# Nanobody substitutions against a YhcG N-terminal domain

A binder at this site has to cover a largely helical surface where nonpolar and aromatic side chains lie among arginines and polar amides. The chemical problem is to shield the greasy groups from water without stranding their polar neighbours. The target is the YhcG N-terminal domain-containing protein from Variovorax sp. PBS-H4, and the binder is a 119-residue nanobody. All structures and binding outcomes here are computational estimates, and none has been measured.

Target sequence: MATRKSPVSRKSQKPIGAQALVDDIRSLIADARLHVATTANATLTLLYWRVGQRIRTEVLGGDRAEYGEQIVVTLSRQLSAEHGSGFSDKNLRRMIQFAEVFPDEKIFAHRLCFSYEP

Starting nanobody: EVQLLESGGGLVQPGGSLRLSCAASGRTDDILIMAWFRQAPGKERELVSEILWFGATNYADSVKGRFTISRDNSKNTLYLQMNSLKPEDTAVYYCNAFVPRGRGYIDYWGQGTLVTVSS

In silico complex, binder last:
Amino acid sequence: MATRKSPVSRKSQKPIGAQALVDDIRSLIADARLHVATTANATLTLLYWRVGQRIRTEVLGGDRAEYGEQIVVTLSRQLSAEHGSGFSDKNLRRMIQFAEVFPDEKIFAHRLCFSYEP
Amino acid sequence: EVQLLESGGGLVQPGGSLRLSCAASGRTDDILIMAWFRQAPGKERELVSEILWFGATNYADSVKGRFTISRDNSKNTLYLQMNSLKPEDTAVYYCNAFVPRGRGYIDYWGQGTLVTVSS
Repeated sequence: MATRKSPVSRKSQKPIGAQALVDDIRSLIADARLHVATTANATLTLLYWRVGQRIRTEVLGGDRAEYGEQIVVTLSRQLSAEHGSGFSDKNLRRMIQFAEVFPDEKIFAHRLCFSYEP
Repeated sequence: EVQLLESGGGLVQPGGSLRLSCAASGRTDDILIMAWFRQAPGKERELVSEILWFGATNYADSVKGRFTISRDNSKNTLYLQMNSLKPEDTAVYYCNAFVPRGRGYIDYWGQGTLVTVSS
């Protein structure tokens, strides 16, 4: 069931309830789209941080950069085929940098204004 | 080596709108997060909004629904559209670029642009 807000009526020449109704529905759609976008942003941000962290732990701190490079290329090919260009080589490297800068969950949540309740 | 230049600040009535711009130059490919902060007189600098390299955005609760951050990558320019402005939005607004460096990071800051919301 959609939640509905009553519009503020205008004193005018004839009842134009259809336009007020259209405006109300536009607001409902905009609110819902904003909520979906906000939720998706938070989820994707956490996903990318966790992917970056998991890759970092695989390469054990990165002293042997060639192994890390091969892992990233392999992951990019497989994940891009399954999930699209969001998992390109470049984007995976950004996820690793993201996790390096925010090495634990509390620092990550606190810095990015991410709504996170422990 | 990132330079940030803000513009678009000014005096506006409550309920009005402004659009801030921040032109980024230098080594902009290394930027992980771009953000707007603000500092009101007598207060600490606070995060207003940010946009991550993949396009995700976050907003402080006090500006949600009124402010919109966006970025034009072709121009290396960050924007803040501020609608329904209130007197408490009065502050110097700073553009920020968050750049990874080694195992840490560097924040780059613009010089700031003053926004005054007053009757």

Numbering is sequential along each chain, with no antibody scheme. Substitutions are always in the binder, and both chains begin with an F98. Each mutant is built on the current lead, the best design so far, which at first is the starting nanobody.

## The three CDRs and the helical face

One would expect I33M/F98Y to bind the target about as tightly as the current lead. M33 rests on target F102 as the isoleucine does. Y98 keeps target V101 and R111, adding a hydrogen bond to the arginine, but lets go of F102. The trade appears even, and neither substitution is kept.

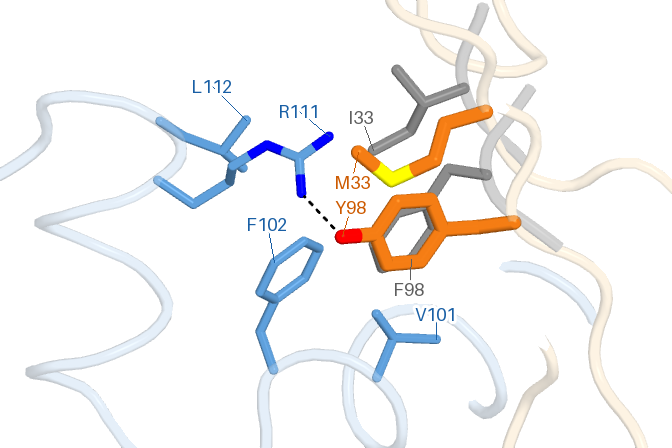
Binder F98Y and I33M with target V101, F102 and R111; in close-ups, old side chains are gray, new ones orange and target residues blue. The close-ups each come from a single predicted structure, whose polar contacts are dashed; only those that persist from model to model count as bonds in the text.

L52V/D107N gives a predicted loss of affinity. Binder L52 lies against target F98, which the shorter valine no longer reaches, and binder L32 loses that ring too. Position 107 has no stable contact before or after, so poorer coverage of target F98 is the likelier cause.

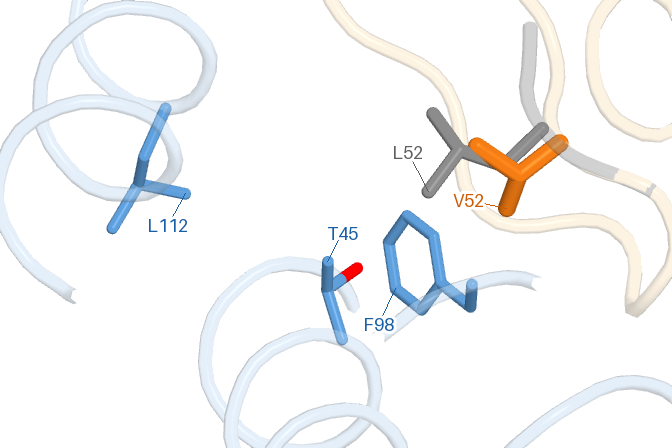
Binder L52V with target T45, F98 and L112.

With D30G/F54E, the binder likely ranks far below the current lead, and no reliable complex emerges. Binder D30 only grazes target R94, whereas F54 sits against target L44, T45 and Y48. A carboxylate on that mostly nonpolar patch would plausibly be costly to strip of water, though the glycine may contribute.

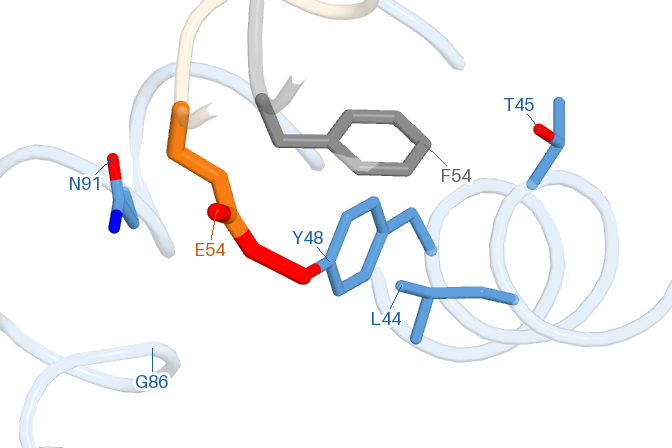
Binder F54E with target L44, T45, Y48 and N91.

The computed result for F54D/G102T is much weaker binding, again without a dependable pose. Binder G102 has only a marginal contact with target E100. The recurring feature is an acid replacing the ring at 54, which suggests that the patch around target Y48 needs a hydrophobic partner.

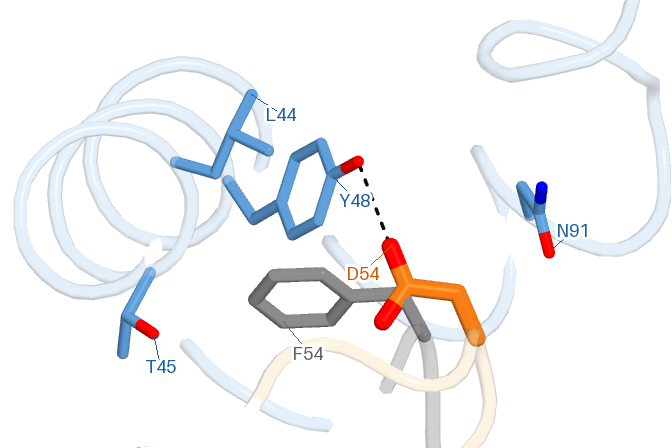
Binder F54D with target L44, T45, Y48 and N91.

Judged against the current lead, the modelled hold of L32R/L52I is far looser. Both original leucines contact target F98, and the mutant cannot be placed with confidence. One substitution brings a charge to that ring and the other reshapes its partner; their effects cannot be separated.

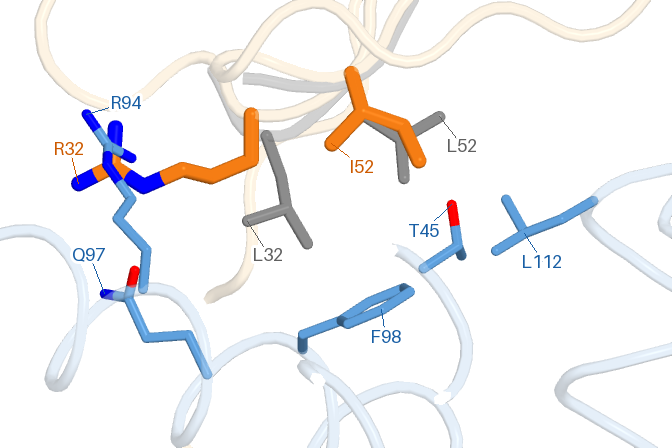
Binder L52I and L32R, with the mutant laid onto the earlier design's pose, beside target T45, R94, Q97 and F98.

T57S/G102K is expected to bind about as tightly as the current lead. Binder T57 hydrogen bonds to target N41, including through the backbone, while the serine just brushes it. K102 finds no lasting partner despite the nearby target E100. The bonds to N41 seem dispensable, and the lead is unchanged.

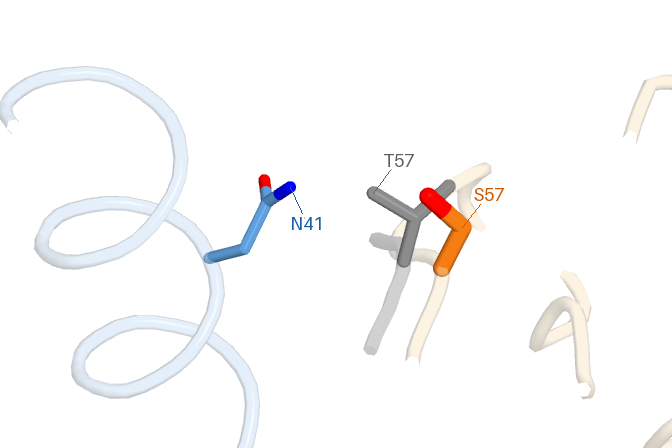
Binder T57S with target N41.

L32Q/P100W brings a large predicted drop in affinity, leaving no trustworthy pose. It removes both the leucine on target F98 and the proline on target Q97 and V101. A polar amide may suit the ring poorly, and tryptophan may crowd the site or alter the shape of CDR3.

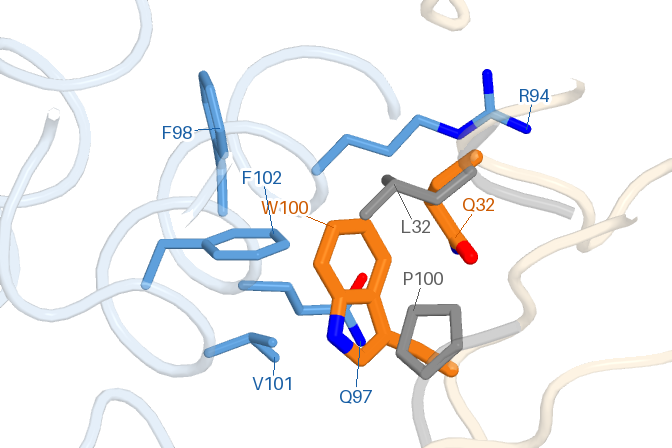
Binder P100W and L32Q with target R94, Q97, F98 and V101.

F54I/P100N likely ranks far below the current lead as a binder. No convincing complex forms once the ring on target L44, T45 and Y48 and the proline on target Q97 and V101 are both gone. Isoleucine is hydrophobic, so either shape also matters at 54 or the proline's loss is responsible.

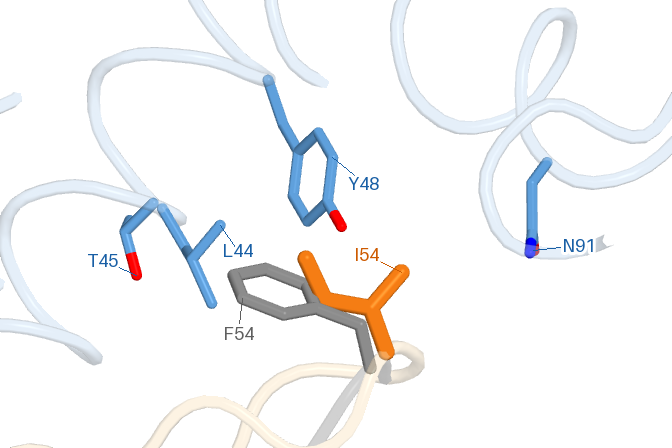
Binder F54I with target L44, T45, Y48 and N91.

## CDR1, CDR3 and the stretch from target R94 to R111

For D29T/F98L, the calculation gives tighter binding. T29 retains the backbone hydrogen bond to target R94. Binder L98 touches target V101, F102 and R111 more lightly than the phenylalanine does, while binder L32 picks up V101. These contacts do not clearly explain the gain, and neither substitution can be credited alone. Both are carried forward in the new lead.

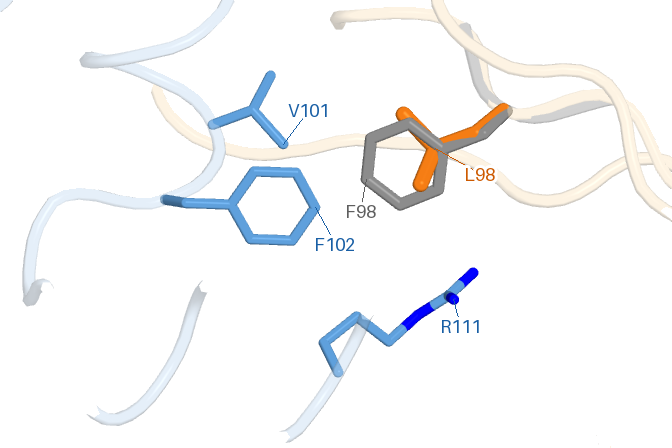
Binder F98L with target V101, F102 and R111.

The predicted hold of D30T/D107Q is neither firmer nor looser than the current lead's. Position 30 skims target R94 either way. In this lead, binder D107 forms a salt bridge with target R111, which glutamine gives up, and binder T57 also loses its bonds to target N41. These polar links apparently add little, and the lead stays.

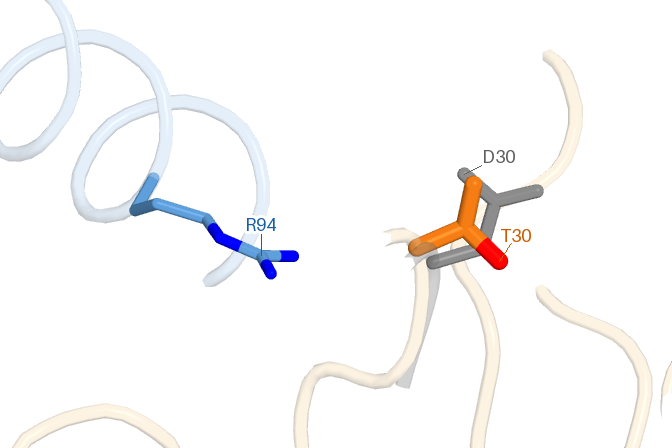
Binder D30T with target R94.

One would expect G102A/G104Q to match the current lead in affinity. A102 stays at the fringe of target E100, and Q104 loses the glycine's faint contact with target V101. This part of CDR3 seems to accept side chains without profiting from them, and neither is adopted.

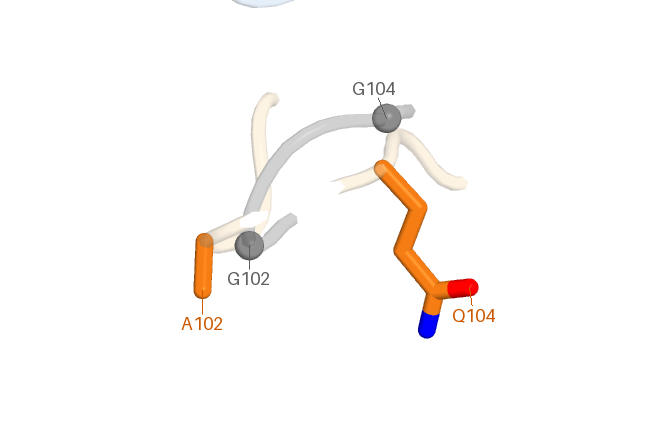
Binder G102A and G104Q, with no target residue close enough to be drawn.

## CDR2 and CDR3 around target N41, Y48 and Q97

A56I/P100G shows a predicted affinity loss. I56 adds target L44 to the alanine's contact with N41, while G100 replaces the proline's packing on target Q97 and V101 with a backbone hydrogen bond to Q97. Although peripheral contacts appear, binder L32 leaves target F98 and binder W53 leaves target Y48. Losing these central contacts may outweigh the additions.

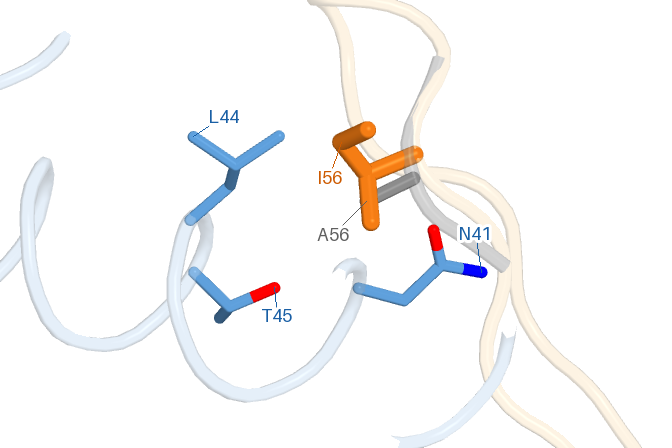
Binder A56I with target N41, L44 and T45.

With L52I/P100Y, the binder likely falls below the current lead. Y100 keeps target Q97 and V101 and adds packing and a hydrogen bond with E100. However, I52 only grazes the target F98 that leucine covers, and binder L32 loses it as well. As with valine, a β-branched residue at 52 seems to cover this ring poorly.

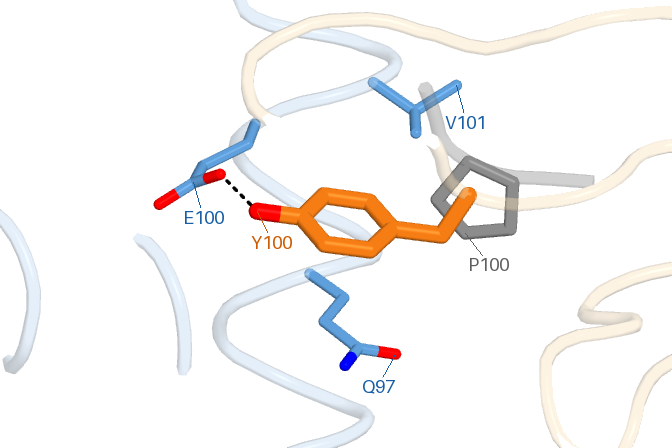
Binder P100Y with target Q97, E100 and V101.

Computed binding for F54V/P100L is much weaker. Of the phenylalanine's partners, target L44, T45 and Y48, valine keeps only Y48. L100 holds target Q97 but not V101, and binder W53 also comes off Y48. Both substitutions are nonpolar, so the likely problem is fit.

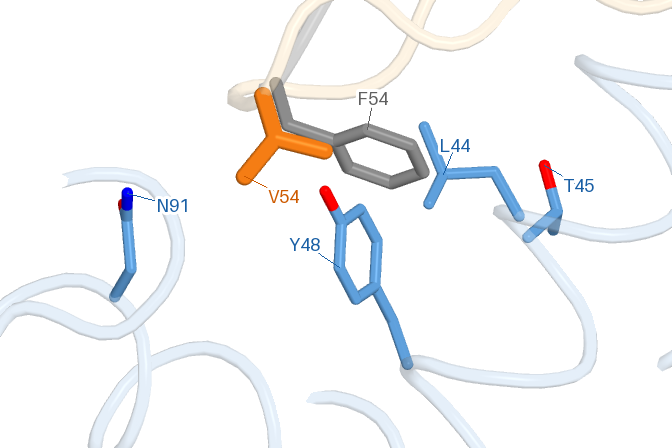
Binder F54V with target L44, T45, Y48 and N91.

Against the current lead, the modelled hold of F54L/D107S is about equal. The binder shifts, and L54 meets target Y48 and N91 while giving up L44 and T45. Binder L52 and N58 take up target T45, and S107 loses the salt bridge to target R111. A ring at 54 thus appears replaceable when the interface can resettle around a sizeable hydrophobic residue. The lead keeps F54.

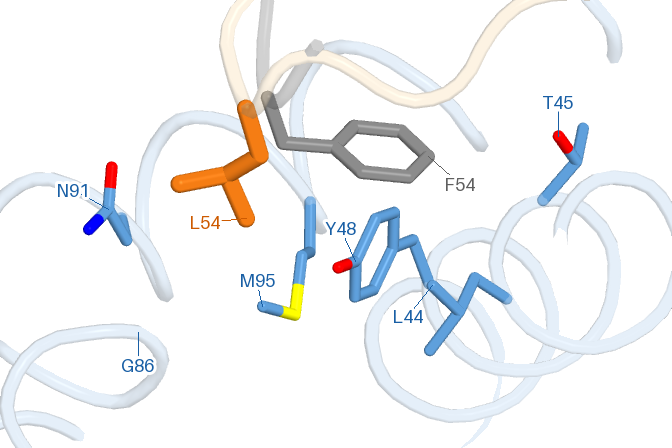
Binder F54L with target L44, T45, Y48 and N91.

T57R/N58Y should, by prediction, bind about as tightly as the current lead. R57 forfeits the threonine's hydrogen bonds to target N41. Where the asparagine just brushes target L112, Y58 lies against target T45 and F114 and hydrogen bonds to T45 and the N41 backbone. The extra contacts bring no net gain, and the pair is not kept.

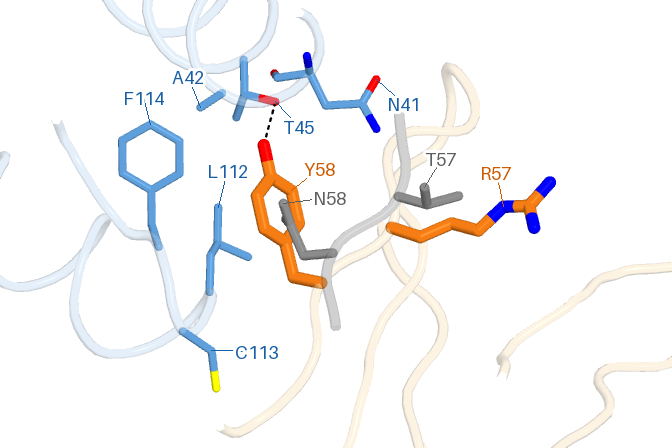
Binder N58Y and T57R with target N41, T45, L112 and F114.

## The surface around target T45, F98 and F102

I33Y/A56H produces a large predicted loss of affinity. Y33 abandons the isoleucine's contact with target F102 to lie against and hydrogen bond to R111. H56 remains on target N41 and bonds to T45, while binder T57 loses a bond to N41. Uncovering F102 or adding bulk at 56 could be responsible, though the contacts hardly explain so large a drop.

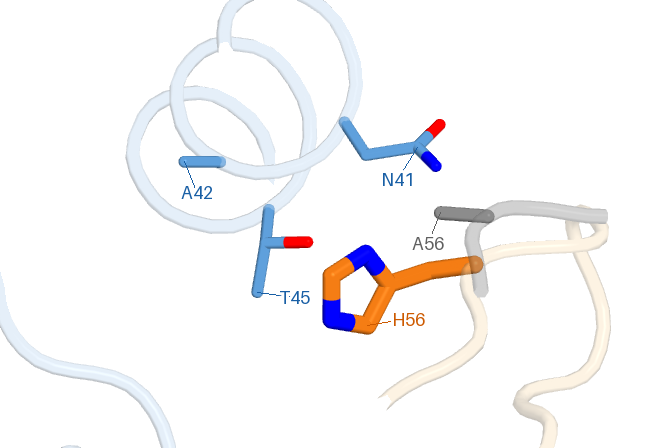
Binder A56H with target N41, A42 and T45.

With L52F/Y59D, the binder likely ranks above the current lead. F52 keeps the leucine's contact with target F98 and extends to T45, plausibly filling the space between them better. D59 lightly touches target S115, where the tyrosine has no steady partner. Binder L47 moves from target C113 to F114, and binder K64 reaches target L34. The new ring is the more obvious explanation, but it is not tested alone. Both substitutions enter the lead.

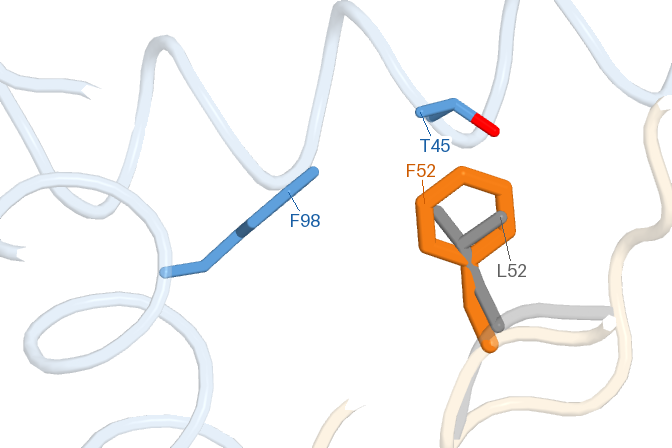
Binder L52F with target T45 and F98.

L32R/W53F is computed to bind far more weakly, with no credible pose. In the current lead, binder W53 contacts target Y48, R94, M95 and F98 and hydrogen bonds to N91. Phenylalanine is smaller and cannot make that bond. L32R, which puts a charge by target F98, also appears in an earlier mutant that loses its pose, so the cost of W53F itself is uncertain.

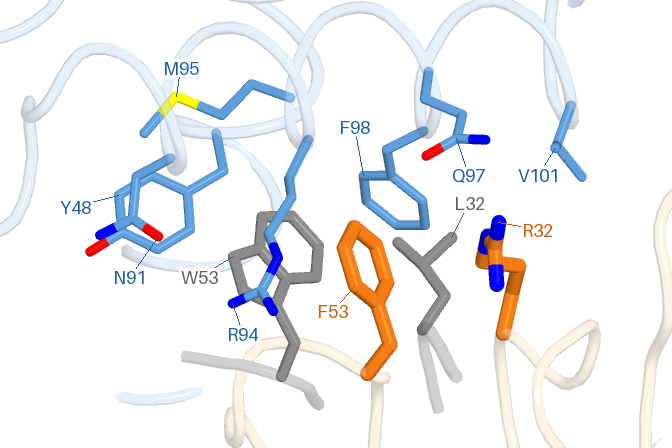
Binder W53F and L32R with target Y48, N91, R94, M95 and F98.

## The whole interface

The best design overall is D29T/L52F/Y59D/F98L. It is predicted to bind far better than the starting nanobody, and its modelled interface is moderately confident.

Final nanobody: EVQLLESGGGLVQPGGSLRLSCAASGRTTDILIMAWFRQAPGKERELVSEIFWFGATNDADSVKGRFTISRDNSKNTLYLQMNSLKPEDTAVYYCNALVPRGRGYIDYWGQGTLVTVSS

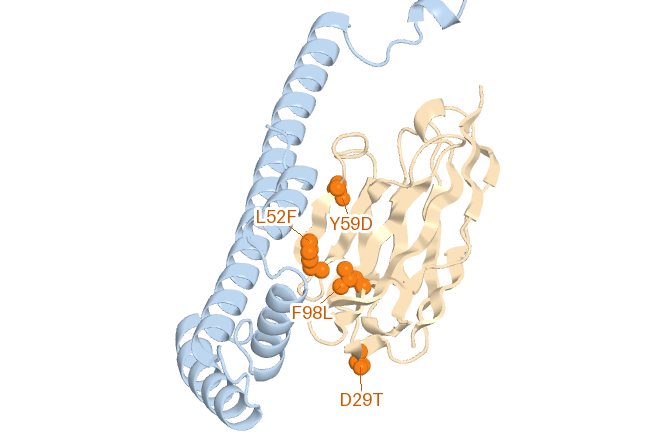
The final complex, with the target pale blue, the binder pale orange and the side chains that differ from the start as orange spheres.

The predictions favor continuous hydrophobic cover over target L44, T45, Y48 and F98, supplied mainly by binder positions 52 to 54. Phenylalanine at 52 spans target T45 and F98, whereas valine and isoleucine appear only in poorer mutants. Tryptophan at 53 combines broad packing with a hydrogen bond to target N91. Position 54 suits phenylalanine or, with a shifted pose, leucine; acidic and β-branched residues there accompany large predicted losses.

Around this centre, the models favor leucine at binder 32, isoleucine or methionine at 33, alanine at 56, leucine at 98 and proline at 100. Polar or charged residues at 32, bulk at 56 and replacements for the proline are best avoided, although every inference here rests on paired substitutions.

Binder E50 retains its salt bridge to target R111 but is never varied, while positions 30, 57, 58, 102, 104 and 107 each accept some change with little predicted effect. Extra hydrogen bonds at the rim are not, in these predictions, worth losing the packing on target Y48 and F98.